Student: A loop tryptophan stands out in this site on F-box protein PP2-B10-like from Ananas comosus. What does a nanobody need to fit around it?

The target is: MLYVENSFLSVKIHVRKVDENKIAEYLVAVRTHAPKSRGKSIRTDGRGTGSSVVKIRPRDLTISQSETSQCWAWIRDPPSSDEEVAEMMDLCRLEIEGKSDCKDLTTGKTYAAYLIFKIAEESCGLTSPYPDARVALGDHEAKACAVCLDPSKGKKKHEDDVRLPRKRNDGWMEIELGEFTVNRGEEGEKVRMSLSETKVMNWKKGLIVGGIEIRPKKKAA

The starting nanobody is: QVKLQESGGGLVQPGGSLRLSCASSVPITIFRNMGWYRQAPGKQRELVAGIRKRGAIAYADSVKGRFTISRDDAKNTVFLQMNSLTTEDTAVYYCNAQATVNRKNVEYWGQGTQVTVSS

Here is the predicted structure of the unmutated complex.
Amino acid sequence: MLYVENSFLSVKIHVRKVDENKIAEYLVAVRTHAPKSRGKSIRTDGRGTGSSVVKIRPRDLTISQSETSQCWAWIRDPPSSDEEVAEMMDLCRLEIEGKSDCKDLTTGKTYAAYLIFKIAEESCGLTSPYPDARVALGDHEAKACAVCLDPSKGKKKHEDDVRLPRKRNDGWMEIELGEFTVNRGEEGEKVRMSLSETKVMNWKKGLIVGGIEIRPKKKAA
Amino acid sequence: QVKLQESGGGLVQPGGSLRLSCASSVPITIFRNMGWYRQAPGKQRELVAGIRKRGAIAYADSVKGRFTISRDDAKNTVFLQMNSLTTEDTAVYYCNAQATVNRKNVEYWGQGTQVTVSS
Repeated sequence: MLYVENSFLSVKIHVRKVDENKIAEYLVAVRTHAPKSRGKSIRTDGRGTGSSVVKIRPRDLTISQSETSQCWAWIRDPPSSDEEVAEMMDLCRLEIEGKSDCKDLTTGKTYAAYLIFKIAEESCGLTSPYPDARVALGDHEAKACAVCLDPSKGKKKHEDDVRLPRKRNDGWMEIELGEFTVNRGEEGEKVRMSLSETKVMNWKKGLIVGGIEIRPKKKAA
Repeated sequence: QVKLQESGGGLVQPGGSLRLSCASSVPITIFRNMGWYRQAPGKQRELVAGIRKRGAIAYADSVKGRFTISRDDAKNTVFLQMNSLTTEDTAVYYCNAQATVNRKNVEYWGQGTQVTVSS
């Protein structure tokens, strides 16, 4: 007699019936609100010796369905941060693209682009199948490479030709998307960088996108 | 023990329609998402349609506009309405669901139902 399994049924039914129509109209109105601001951050070391770092903020990336709150959540990490990062909610299509001009890059020098990211604790679908990473400059495209975003959840051994992430000193992870060289005549072109998994479209959650960084590629020491 | 049972597959002519059902032995409200995948012989399994507990729907590009996924929580069933079928849609169709159990992702698959579109 302490409880009845359906004691709240009538109240829920009435609220649900009325609220469903109102909630749908309210959500449409909320979603038409303009974004606060749009911006990108380009950073160099300021030396002019060819050791430049370009950073592309998550808000300056093209992330498929990033404006749909059911697909991506824009959060601050750490909470005190002035910049938002994108957390992948539970979704199937992974498509992230970034673009950068070459104005702060040195002709003849080789660079690599890196995705900056974290993996949330209750993530899934980020070990396999492997997304494809690509970098292109002008009409030239570097070969695609398979990447594994979360090798810590896999039971399998490293496969040949699959790129693995590295932990950074700032607590983020990074993974190389590809290399490119700025050739003479390409200084006015844009570098295009992408990470995609649209072949299997397995359910994915827990990727936290921190941006893309371009750095000079050093020789293996 | 969670079980997913597909039904509604069969042989159909091009341009025809089929409706697949996936019945769950447990309330489907426990799943974060459910969906339909398909696999033709010698091909990789691929998403057909996916639906989250709260609304978001995903379709493969090849089926968008022709297929419709829906769910009926009262019947513990997910449906796939397939219209304008072509021979390219011939495959085994699998029901899939994902849940969080003890802070781990758990994935469930049905046994599959054959869809054959024969010209």

Tutor: All structures and outcomes here are computed rather than measured, so real binding may differ. Numbering runs sequentially along each chain, without an antibody scheme. The tryptophan is target W203, contacted by binder N33, R52 and Q98. The binder's framework takes part too: L47 rests against target C92 and M201, and D61 forms a salt bridge with target R93.

Student: What does the first trial, N105R in the binder's CDR3, do?

Tutor: Predicted binding is much weaker. Asparagine lies against target C124, whereas the arginine variant cannot be placed reliably. The longer side chain may not fit, but there are no dependable contacts to confirm that.

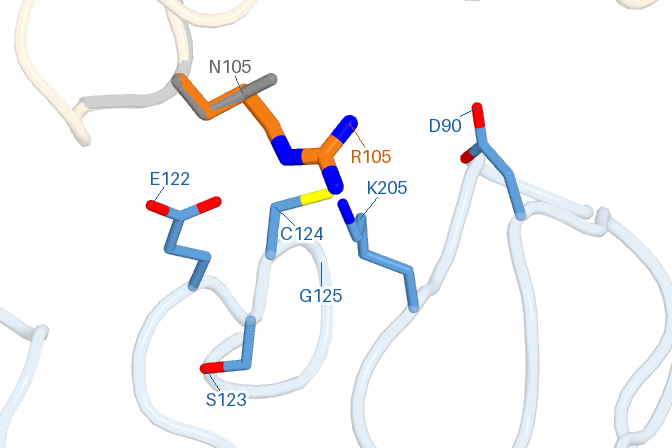
N105R overlaid on the earlier pose near target C124, with the old side chain gray, the new one orange and target residues blue. Each close-up shows one of several predicted models, with close polar atoms joined by dashes; the text follows the consensus of the predictions, so the two can differ.

Student: And G50S, in CDR2?

Tutor: It is a far poorer predicted binder. Glycine just grazes target W203, and with serine no convincing arrangement emerges. Perhaps even a small side chain crowds this spot.

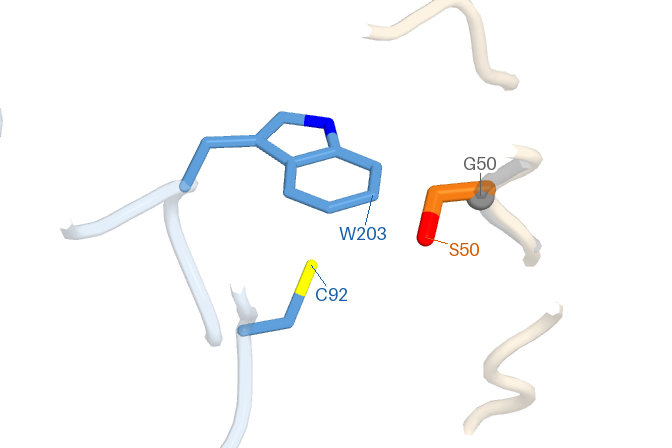
G50S overlaid on the earlier pose, beside target C92 and W203.

Student: What about R52L, in the same loop?

Tutor: Predicted binding is improved, and this becomes the working design. Arginine hydrogen-bonds to the backbone of target Q70 and D90. Leucine gives up those bonds but still nestles against both residues and W203. The pose moves, bringing binder R54 against Q70 and adding backbone hydrogen bonds from binder G55 to target Q70 and from binder Y59 to target R93. A compact hydrophobic side chain may let the loop settle better.

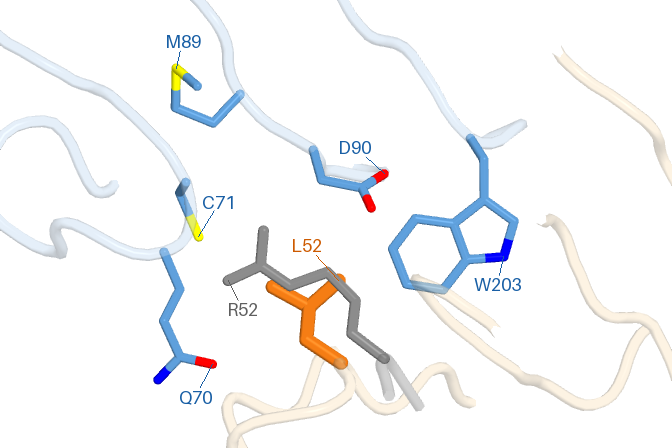
R52L among target Q70, D90 and W203.

Student: How does R32T, in CDR1, fare?

Tutor: The modelled interaction gets much weaker. Arginine forms a salt bridge with target D90 and leans on target K205. Threonine hardly reaches D90, and the binder shifts. It probably lacks both the length and the charge for this job.

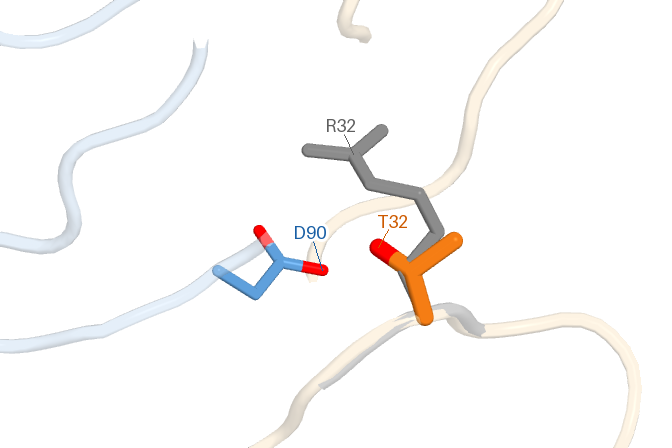
R32T near target D90, with the old binder overlaid on the new pose.

Student: And R32Y at that position?

Tutor: Predicted binding is again greatly reduced, and no reliable pose is found. Tyrosine is large but cannot form the salt bridge with target D90, which suggests that size alone is not enough.

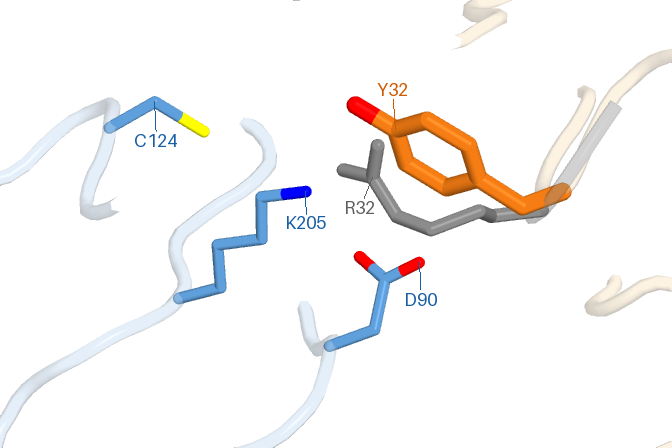
R32Y with target D90, C124 and K205.

Student: What happens with R54N in CDR2?

Tutor: Predicted binding is weaker. Either side chain touches target Q70, but the pose changes, and Q70 loses its contact with binder L52 and its backbone hydrogen bonds with G55 and A56. Arginine may help hold the loop in place.

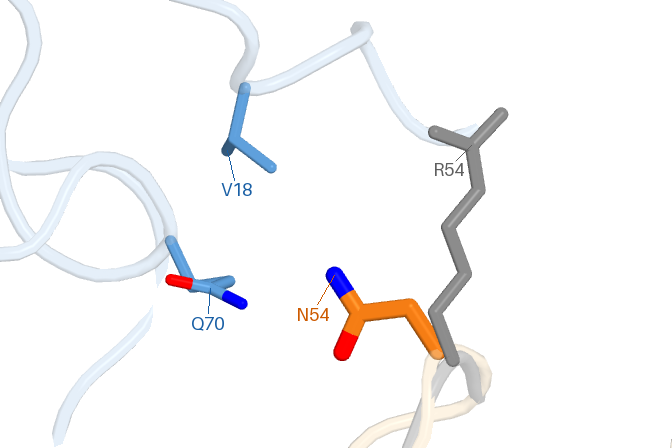
R54N near target V18 and Q70, with the old binder overlaid on the new pose.

Student: What does Q98L in CDR3 give?

Tutor: A poorer predicted binder. Leucine lies against target W203 as glutamine does, but W203 exchanges its hydrogen bond with binder N33 for one with N96. Glutamine may support the polar arrangement around the tryptophan.

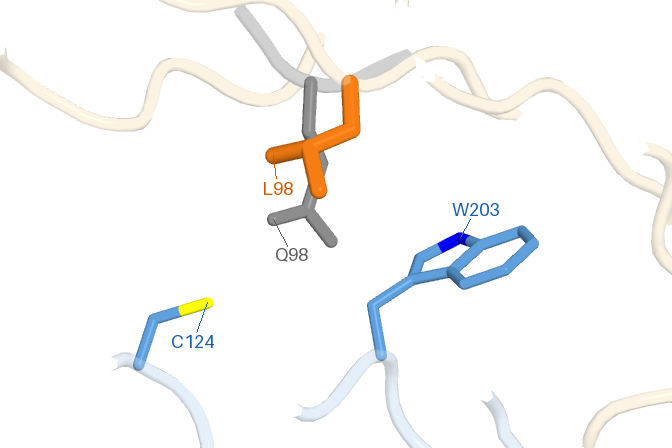
Q98L beside target C124 and W203.

Student: And R103S, further along CDR3?

Tutor: Predicted binding is essentially unchanged, so the working design keeps arginine. Its salt bridge with target E122 gives way to a glancing contact from serine, suggesting that this charge pair contributes little.

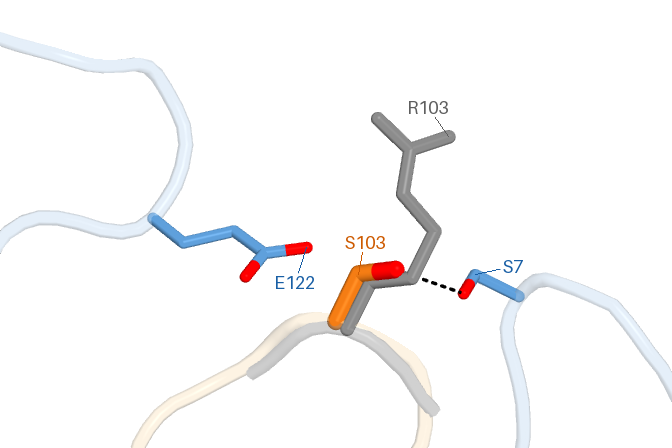
R103S near target S7 and E122, with the old binder overlaid on the new pose.

Student: Back in CDR1, what about R32H?

Tutor: The modelled interaction gets weaker. Histidine offers target D90 a hydrogen bond in place of the salt bridge, and binder Y37 loses its bond to the backbone of target M201. Keeping a link to D90 may explain why this substitution costs less than threonine or tyrosine.

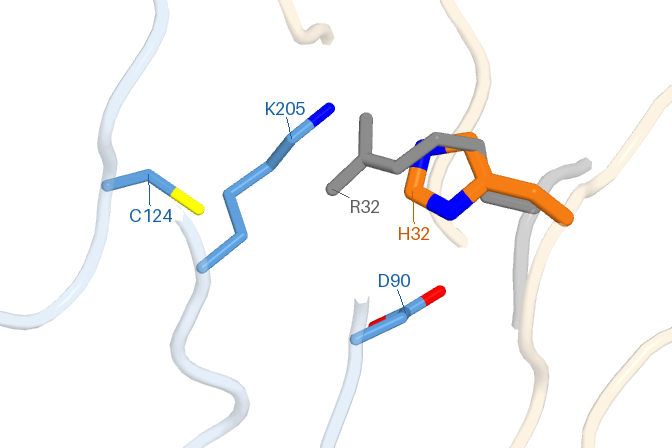
R32H with target D90, C124 and K205.

Student: How does L52T compare with the working design?

Tutor: Predicted binding is reduced. Of leucine's target partners, threonine retains W203 but loses Q70 and D90. Binder A58 gains contact with target C92, while the backbone hydrogen bonds from binder G55, A56 and Y59 disappear. Threonine seems too short to fill the space.

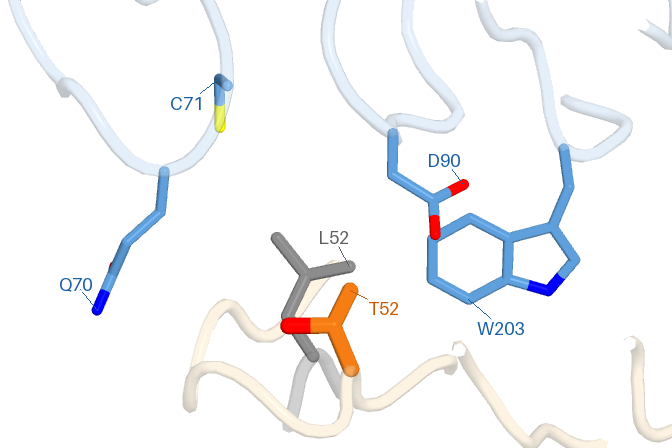
L52T among target Q70, D90 and W203.

Student: What comes of A56Y, also in CDR2?

Tutor: The modelled interaction gets stronger, and the substitution joins R52L in the working design. Like alanine, tyrosine touches target Q70 and makes a backbone hydrogen bond to it. It also reaches target T68 and C71 and hydrogen-bonds to Q65. The pose adjusts and binder G55 loses its bond to Q70, but the wider coverage by a polar ring apparently outweighs that.

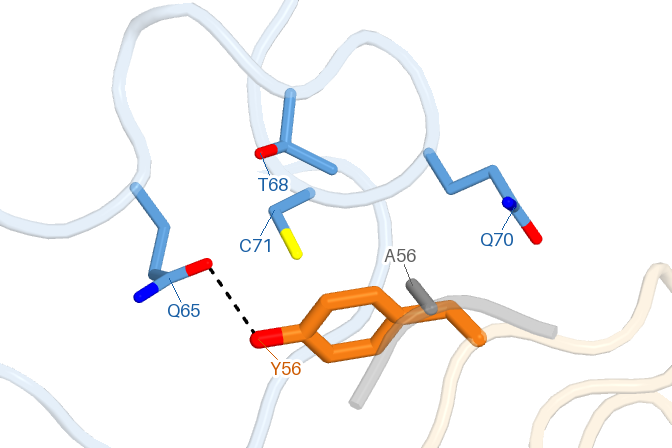
A56Y with target Q65, T68, Q70 and C71.

Student: And the same side chain nearby, L52Y?

Tutor: That variant is a poorer predicted binder. Tyrosine keeps leucine's partners and adds hydrogen bonds to the backbone of target D90 and L91, yet binder Y56 loses its backbone bond to target Q70. The extra bulk may disturb the loop.

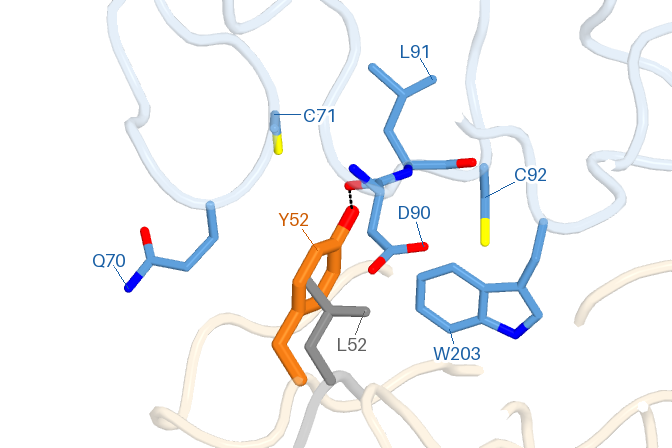
L52Y among target Q70, D90, L91 and W203.

Student: What about a trial combining L52E and G55E?

Tutor: Predicted binding is far weaker. E52 loses leucine's packing and only brushes target Q65 and M201, while E55 finds no lasting partner where glycine skims Q70. The binder moves, N33 loses its hydrogen bond to target W203, and Y56 loses its contact with T68 and backbone bond to Q70. Repulsion from target D90 is plausible, but neither substitution can be blamed alone.

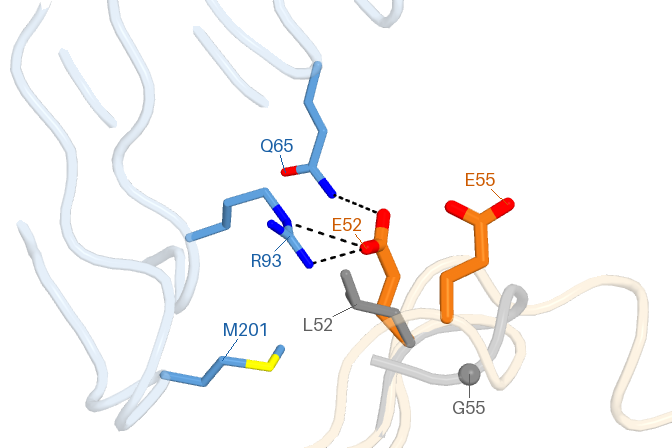
L52E and G55E with target Q65, R93 and M201, the old binder overlaid on the new pose.

Student: And Y56H together with R103K?

Tutor: Predicted binding is stronger, and both enter the working design. Histidine preserves tyrosine's contacts with a smaller ring. Lysine rests against target E122 without arginine's salt bridge, and binder N96 gains a hydrogen bond to target W203. These contacts do not clearly explain the gain, and the credit cannot be divided.

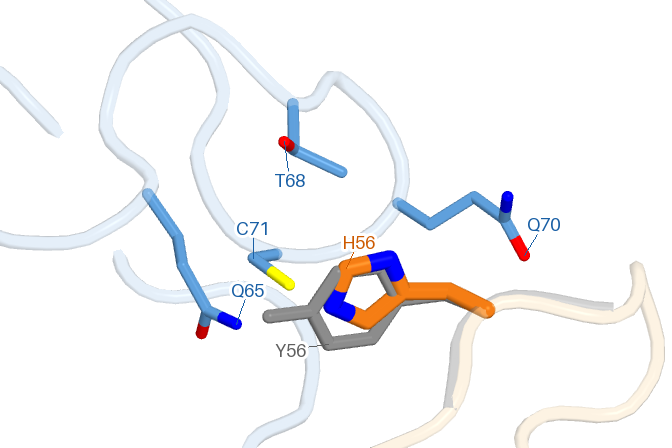
Y56H with target Q65, T68, Q70 and C71, the old binder overlaid on the new pose.

Student: What does L52N do?

Tutor: Predicted binding is sharply reduced. Asparagine touches target W203 and hydrogen-bonds to the D90 backbone, but loses leucine's packing against Q70 and D90. In the altered pose, binder R32 and A58 gain packing against target D90 and C92, respectively. However, binder Y37 loses its bond to M201 and packing with W203, and H56 leaves target T68. Asparagine is about leucine's size, so polarity is a likely cause.

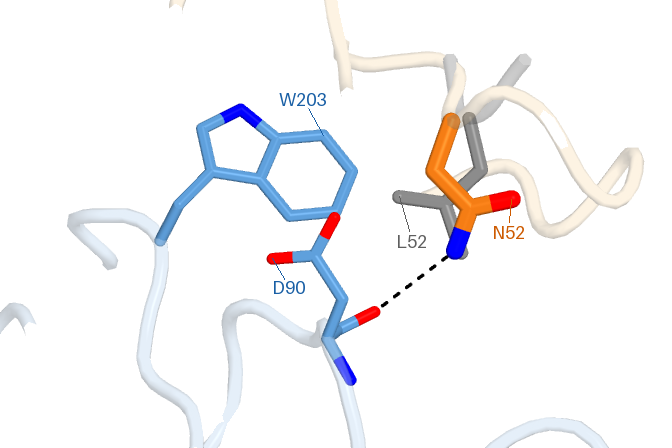
L52N beside target D90 and W203, with the old binder overlaid on the new pose.

Student: Which design is best overall?

Tutor: The one carrying R52L, A56H and R103K, a far better predicted binder than the start, with a confidently modelled interface.

Its sequence is: QVKLQESGGGLVQPGGSLRLSCASSVPITIFRNMGWYRQAPGKQRELVAGILKRGHIAYADSVKGRFTISRDDAKNTVFLQMNSLTTEDTAVYYCNAQATVNKKNVEYWGQGTQVTVSS

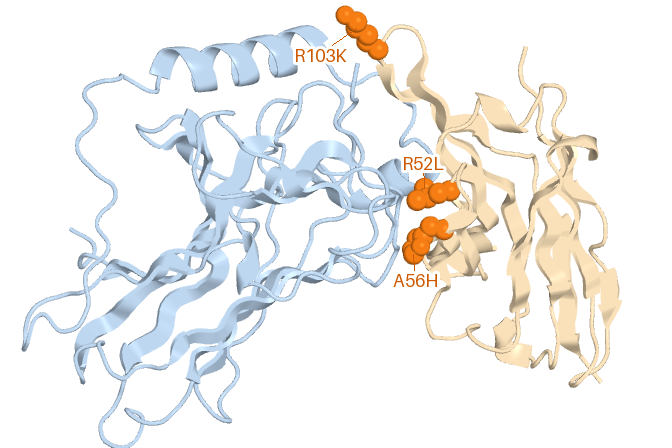
The final complex, with the target pale blue, the binder pale orange and side chains that differ from the start as orange spheres.

Student: So what does this target want from a binder?

Tutor: The predictions favor arginine at binder position 32 to pair with target D90, a medium-sized hydrophobic leucine at 52 against Q70, D90 and W203, and a hydrogen-bonding ring at 56, histidine or tyrosine, facing Q65, T68, Q70 and C71. They also favor keeping binder R54 beside Q70 and Q98 beside W203, while position 103 seems tolerant. Binder N33 and framework residues Y37, Q44, L47 and D61 supply further contacts, though no trial varies them.

The predictions disfavor serine at 50, arginine at 105, the glutamate pair at 52 and 55, and polar or bulky replacements for L52. At that position, extra hydrogen bonds appear to be worth less than a fit that leaves the neighboring contacts in place.